Antibody side chains at the helical surface of an IclR-type domain

The binder, an antibody Fv, covers a mostly helical surface on an HTH iclR-type domain-containing protein from Myxococcota. This surface joins part of an early helix to the final helix and the tail that follows it. All structures and effects described here come from computation, and none was measured by experiment.

Target sequence: MTTHKRTTSEEAIALLGSVHELSRANLPIDLGVLAGRLGWGVGRVIRVLSHLEKKGLADRGRCRLSLAGLAVATMLEASRATAAA

Starting antibody: VH: DVQLQESGPSLVKPSQTLSLTCSVTGDSISNQLWSWIRKFPGNRLEYMGYVILEELSLYNPSLKSRISITRDTSKNQYYLDLNSVTTEDTATYYCANLAKGYWGQGTLVTVSA VL: DIVLTQSPATLSVTPGNSVSLSCRASQSVKGYLHWYQQKSHESPRLLIKAASTRVSGIPSRFSGSGSGTDFTLSINSVETEDFGMYFCQQRDEYLGTFGGGTKLEIK

Modelled complex:
Amino acid sequence: MTTHKRTTSEEAIALLGSVHELSRANLPIDLGVLAGRLGWGVGRVIRVLSHLEKKGLADRGRCRLSLAGLAVATMLEASRATAAA
Amino acid sequence: DVQLQESGPSLVKPSQTLSLTCSVTGDSISNQLWSWIRKFPGNRLEYMGYVILEELSLYNPSLKSRISITRDTSKNQYYLDLNSVTTEDTATYYCANLAKGYWGQGTLVTVSA
Amino acid sequence: DIVLTQSPATLSVTPGNSVSLSCRASQSVKGYLHWYQQKSHESPRLLIKAASTRVSGIPSRFSGSGSGTDFTLSINSVETEDFGMYFCQQRDEYLGTFGGGTKLEIK
């Protein structure tokens, strides 16, 4: 890692959202795609994804959300649009 | 029915910490996103932030160094702590679940020497 | 940072007449724009979600339209109970922002 910055909740939420959006759209999910969508370097994506994995919200090796991570991402989306029926 | 109720002091002195509690009945606070919003004199609303999980919170950048939003699932409550208040923090404070459209009744907090 | 500009600041109307309230965003918020009513001594009440979807229990005289940057709340045949403050809120960002409000008052 070229930096050892602590991961912020803002970064965690942004990555959760991006993985979820790609997953719902059946689009490819990998480090490069995520970096491009977020405007981040790949190293930053890896750091934030590892942070999410430590919290049990992601599988870093597979670039996927866990069931718990999916639940959080769903809450975030519901907050944007106020839960639809 | 789900109800949200704010509680805490109505008067706080400058430089102190404003601490509020939101008590939630009729639903579990687990697995939901819980917000604090305030209304200033003159009817301006400000989204202060929210909490999803322990250590997964998002705060308004203007408040980032002063604000903490936390929860206690065993009490079905979540909290606002706002440090180093000034008279500009005088407002009505609301707890809310925006995804569900639930709001507390609001509590007026006055910051005055 | 997304700024929502509501106009007019105050709108005086005789009950029975129709009105439109404007909310303009400084950048596209897509359809993530919500409308609230707040009467004196009450909490905000969600009227319209996602620009145009009326919340259950909200009278049909309320309707919302628009997308992107320009949004409108319409009240057809204003009733005396409708007077109060109206706010728009965008939630396109993970932490949304509110407009400055429009006061709807009796003429």

Antibody residues carry the prefix H: (heavy) or L: (light) and are numbered sequentially along each chain; unprefixed residues belong to the target. Each mutant is made from, and compared with, the best design so far, called the reference.

(1) With methionine in place of H:Tyr50, isoleucine in place of H:Glu55, tyrosine in place of H:Ala99 and arginine in place of L:Asp92, computed binding is essentially unchanged. H:Met50 gives up packing on Ile13 and Leu76, and L:Arg92 replaces a salt bridge to Arg80 with a like charge. New packing, of H:Ile55 on Leu57 and H:Tyr99 on Ser79, may offset these losses. The starting design remains the reference.

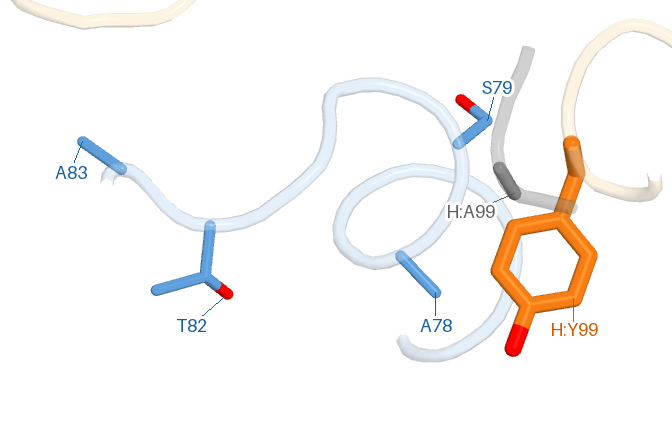
Tyrosine in place of H:Ala99 near Ala78, Ser79, Thr82 and Ala83, with the old side chain gray, the new one orange and target residues blue. Here and below, any dashes link polar atoms that lie close in one sampled model; the text counts only contacts that most of the models share.

(2) Valine in place of H:Leu58, together with asparagine in place of L:Tyr94, is predicted to be harmful. H:Val58 still lies against Glu10, but the small, polar L:Asn94 loses the ring's contact with Ile13 and Leu76. Uncovering this hydrophobic patch is the likelier cause, although the mutations are not tested separately.

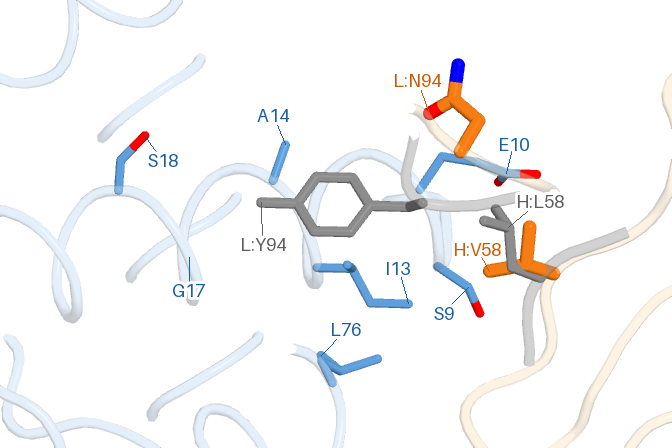
Asparagine in place of L:Tyr94 and valine in place of H:Leu58, with Glu10, Ile13 and Leu76.

(3) Lysine in place of L:Arg91, in CDR-L3, lowers computed binding. Both residues pack on Arg80 and hydrogen-bond to the Ser79 backbone, but lysine bonds to the Ser79 side chain where arginine reaches Thr82. Since the charge is preserved, the reach of the broad guanidinium group probably matters.

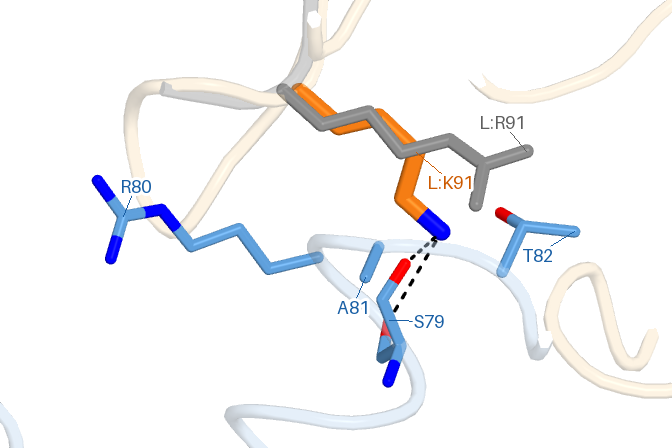
Lysine in place of L:Arg91, beside Ser79, Arg80 and Thr82.

(4) A mutant with phenylalanine in place of H:Leu33, glutamine in place of H:Tyr50, leucine in place of H:Ala99 and glutamine in place of L:Arg91 is strongly disfavored by the calculation. The original residues all touch the final helix, between Leu76 and Arg80. No reliable binding arrangement emerges for the mutant, so the damage cannot be traced to any one mutation.

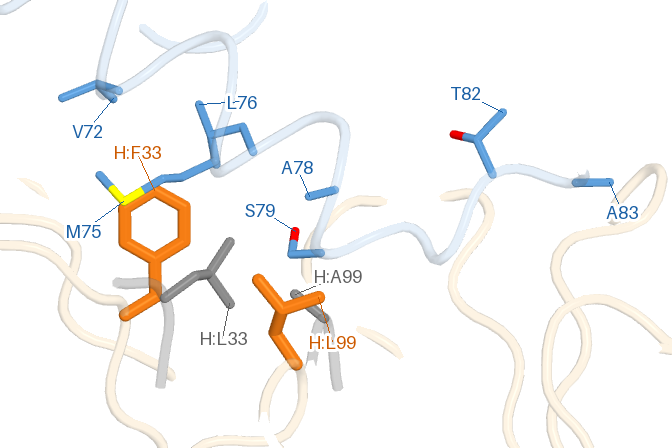
Phenylalanine in place of H:Leu33 and leucine in place of H:Ala99, with Met75, Ala78 and Ser79.

(5) Isoleucine in place of H:Ala99, in CDR-H3, is predicted to be harmless but brings no clear gain. The larger side chain adds packing on Met75 and Ser79, while the backbone hydrogen bond to Ala83 disappears and H:Tyr50 slips off Ile13. These changes appear to cancel, and the reference stands.

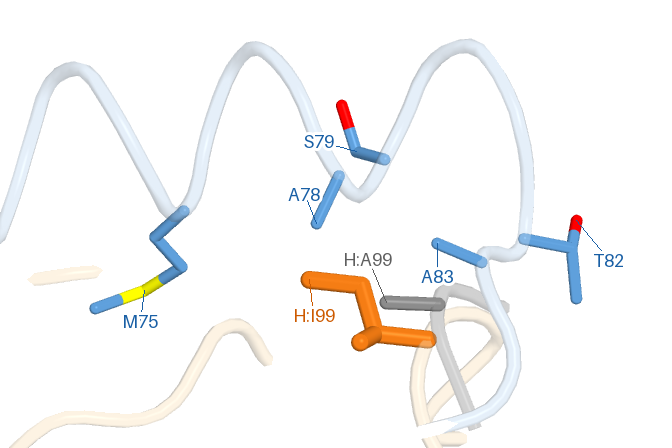
Isoleucine in place of H:Ala99, near Met75, Ala78, Ser79 and Ala83.

(6) With serine in place of H:Ile52 and phenylalanine in place of L:Tyr32, computed binding goes down sharply. Serine removes much of a hydrophobic side chain resting on Val72 and Leu76, and phenylalanine lacks the hydroxyl that bonds to Glu77. Either could contribute, and the modelled complex is too uncertain to distinguish them.

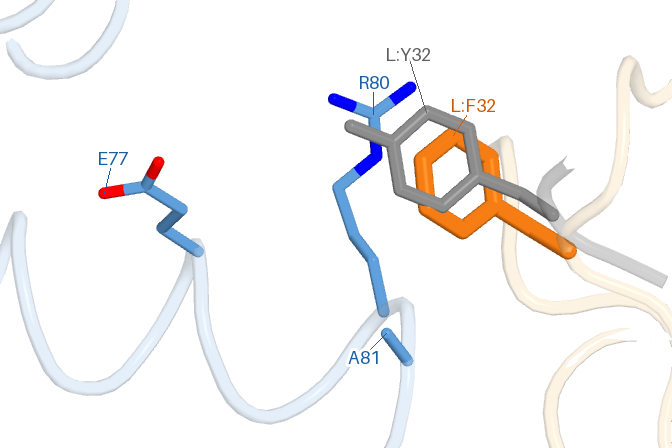
Phenylalanine in place of L:Tyr32, with Glu77, Arg80 and Ala81.

(7) Asparagine in place of H:Leu58, in CDR-H2, comes out ahead in the prediction. Both side chains lie against Glu10, whose carboxylate may prefer a polar neighbor to leucine. Elsewhere, L:Arg91 gains a hydrogen bond to the Ala81 backbone and L:Tyr94 packs on Arg80, so the benefit may be indirect. This mutant becomes the reference.

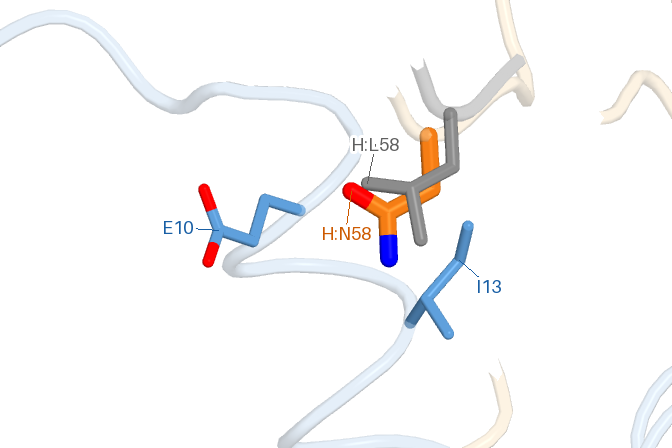
Asparagine in place of H:Leu58, beside Glu10 and Ile13.

(8) Isoleucine in place of H:Ala99, paired with tyrosine in place of L:Asp92, is disfavored by the calculation. H:Ile99 extends its packing to Met75 and Ser79, but neighboring H:Leu98 loses its backbone hydrogen bond to Thr82. L:Tyr92 keeps the backbone bond to Arg80 and forfeits the salt bridge. Either loss could account for the decline.

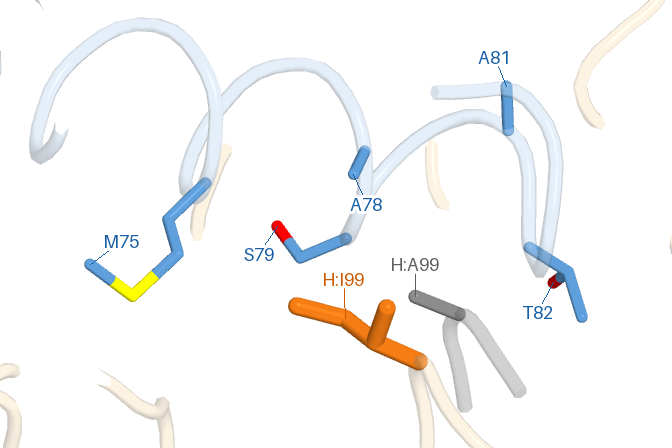
Isoleucine in place of H:Ala99, with Met75, Ala78, Ser79 and Thr82.

(9) Asparagine in place of H:Leu98 and methionine in place of H:Ala99 leave the mutant far behind in the prediction. H:Asn98 only grazes Ser79 and Thr82, and the backbone bond at H:99 moves from Ala83 to Ala84. L:Lys49 and L:Arg91 also lose bonds to the backbone of Thr82 and Ala81, respectively. The altered CDR-H3 seems to unsettle the target's tail, despite added packing on Met75.

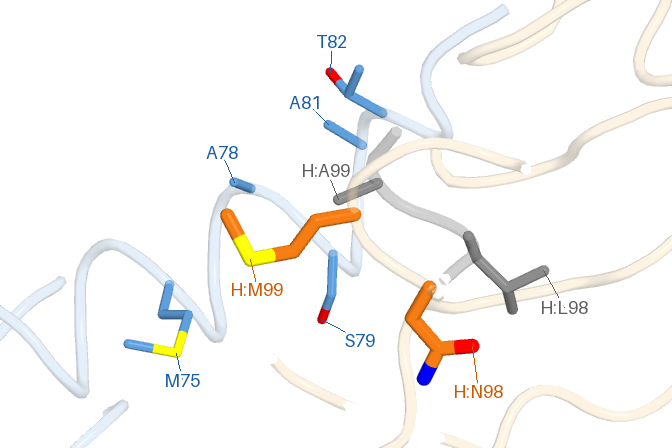
Methionine in place of H:Ala99 and asparagine in place of H:Leu98, near Met75, Ser79 and Thr82.

(10) Isoleucine in place of H:Ala99, now alone on the reference carrying H:Asn58, is predicted to be harmful. It trades Ala78 packing and the Ala83 bond for contact with Met75 and Ser79. The bonds from H:Leu98 to Thr82 and from L:Arg91 to Ala81 also disappear. The latter arrived with H:Asn58, which may explain why a previously neutral mutation now carries a cost. The decline in mutant 8 therefore need not come from L:Tyr92.

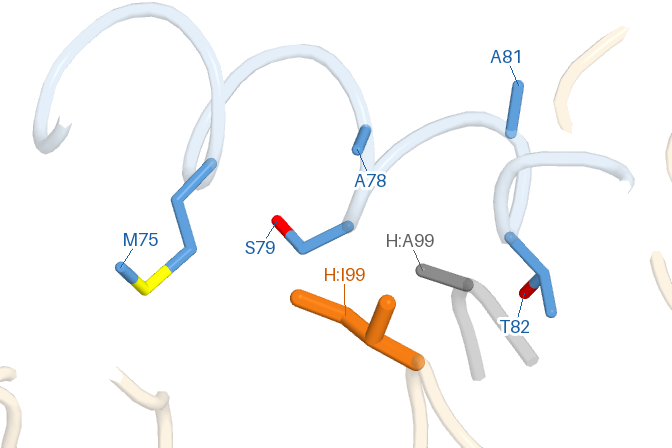
Isoleucine in place of H:Ala99, among Met75, Ser79, Ala81 and Thr82.

(11) Glutamate in place of H:Leu56 sends computed binding steeply down. Leucine packs on Ile13, whereas glutamate hydrogen-bonds to Ser9 and His51 and forms a salt bridge with Lys55. These bonds plausibly fail to repay the lost hydrophobic contact and the cost of stripping water from a carboxylate. H:Ala99 and L:Lys49 also release Ala83.

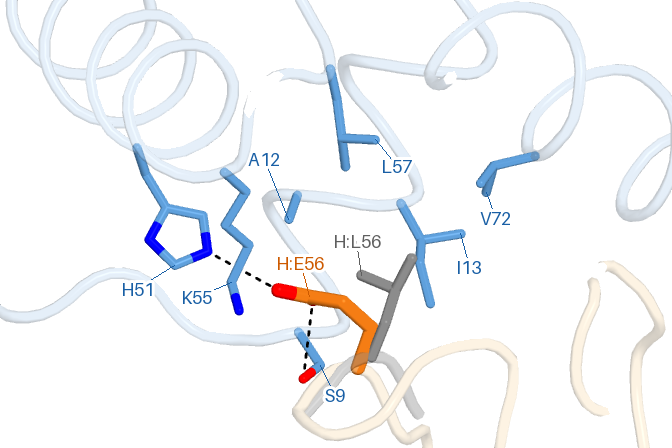
Glutamate in place of H:Leu56, with Ser9, Ile13, His51 and Lys55.

(12) Methionine in place of H:Leu33, with proline in place of H:Leu53, is favored by the calculation. H:Met33 retains the packing on Ser79, and H:Pro53 settles against Val72, which the leucine scarcely reaches in the reference. Nearby, H:Ile52 gains Ile13, and H:Glu54 engages Lys55 and Leu57. Proline may hold CDR-H2 in a better-fitting shape, though its contribution is not isolated. Both mutations enter the reference.

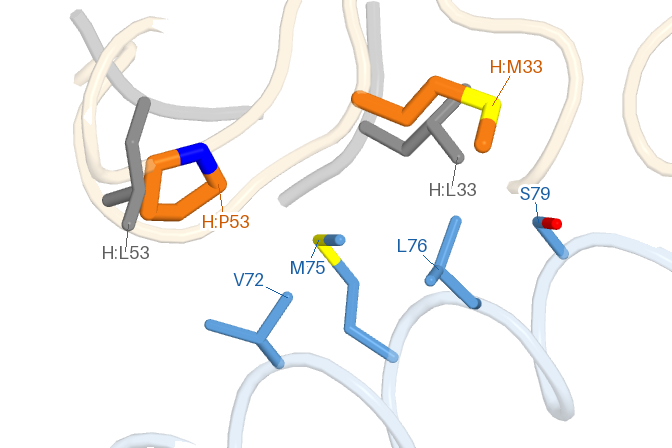
Methionine in place of H:Leu33 and proline in place of H:Leu53, with Val72, Met75 and Ser79.

(13) Lysine in place of H:Ile52 is predicted to be very harmful. The isoleucine sits among Ile13, Met75 and Leu76, and with lysine the antibody finds no dependable placement. A charge is probably hard to accommodate in this hydrophobic cluster, and the result with serine in mutant 6 is consistent with a need for nonpolar bulk.

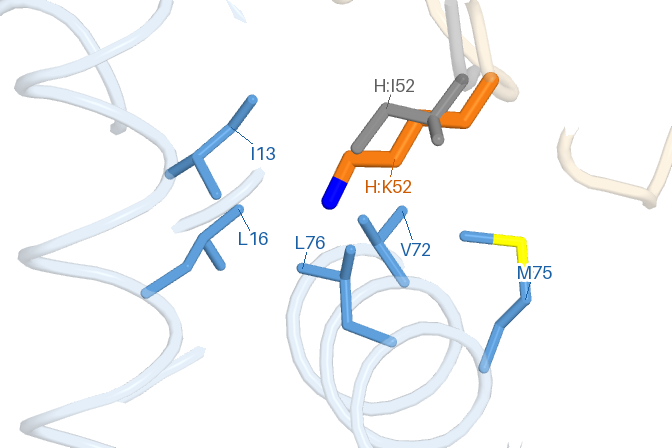
Lysine in place of H:Ile52, laid onto the earlier design's pose, with Ile13, Met75 and Leu76.

(14) Combining lysine in place of H:Ile52 with isoleucine in place of H:Leu56 puts the mutant far behind in the prediction. H:Leu56 contacts Ser9, Ala12, Ile13 and Lys55 in the reference, but the mutant's contacts cannot be read with confidence. Since lysine alone suffices for such a drop, little is learned about H:Ile56 except that it offers no rescue.

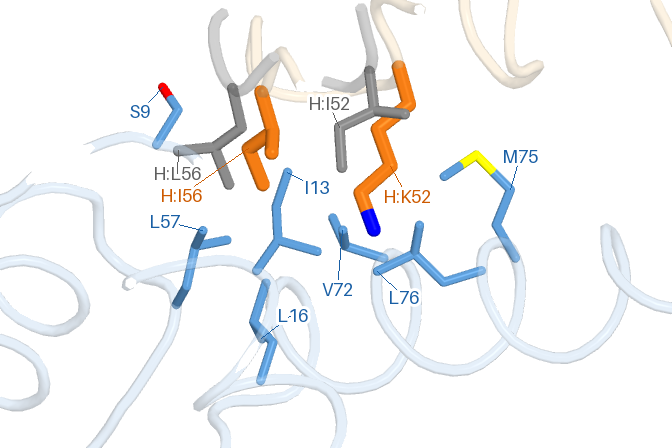
Isoleucine in place of H:Leu56 and lysine in place of H:Ile52, laid onto the earlier design's pose, near Ser9, Ile13 and Leu76.

(15) With alanine in place of H:Glu54, threonine in place of H:Ser57, glycine in place of H:Asn58 and isoleucine in place of H:Ala99, computed binding goes up. H:Ala54 keeps its backbone bond to Lys55 and adds packing there, H:Thr57 preserves the bond to Ser9, and H:Gly58 surrenders only marginal contacts. H:Ile99 and H:Met33 both reach Met75, although bonds to Thr82 and Ala83 are lost. No single mutation can be credited, and all four are kept.

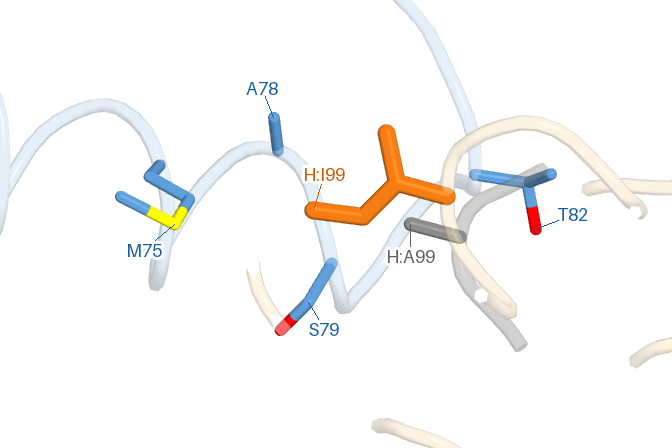
Isoleucine in place of H:Ala99, beside Met75, Ala78, Ser79 and Thr82.

Mutant 15 is the best design overall, far ahead of the start in the prediction and with a confidently modelled interface. It carries H:Met33, H:Pro53, H:Ala54, H:Thr57, H:Gly58 and H:Ile99, with the light chain unchanged.

Final antibody: VH: DVQLQESGPSLVKPSQTLSLTCSVTGDSISNQMWSWIRKFPGNRLEYMGYVIPAELTGYNPSLKSRISITRDTSKNQYYLDLNSVTTEDTATYYCANLIKGYWGQGTLVTVSA VL: DIVLTQSPATLSVTPGNSVSLSCRASQSVKGYLHWYQQKSHESPRLLIKAASTRVSGIPSRFSGSGSGTDFTLSINSVETEDFGMYFCQQRDEYLGTFGGGTKLEIK

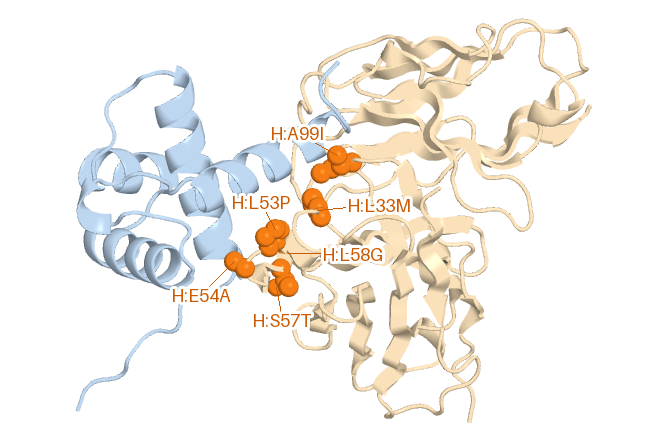
The whole final complex, with the target pale blue, the binder pale orange and side chains that differ from the start as orange spheres.

The predictions favor hydrophobic cover over Ile13, Val72, Met75 and Leu76. Aliphatic side chains at H:52 and H:56 have the clearest support, and the aromatic H:Tyr50 and L:Tyr94 share this surface. H:Met33 and H:Pro53 are favored as a pair. Near Glu10, H:58 does not need a large hydrophobic residue.

From Ser79 to Thr82, the predictions favor a polar network, with arginine at L:91 reaching Ser79 and Thr82. L:Asp92 pairs with Arg80 in the best design, although its necessity is unproven. Isoleucine at H:99 depends on context and is no gain alone. The changes to avoid are lysine at H:52, glutamate at H:56, lysine at L:91, and combinations that strip the hydrophobic patch or broadly loosen the target's tail.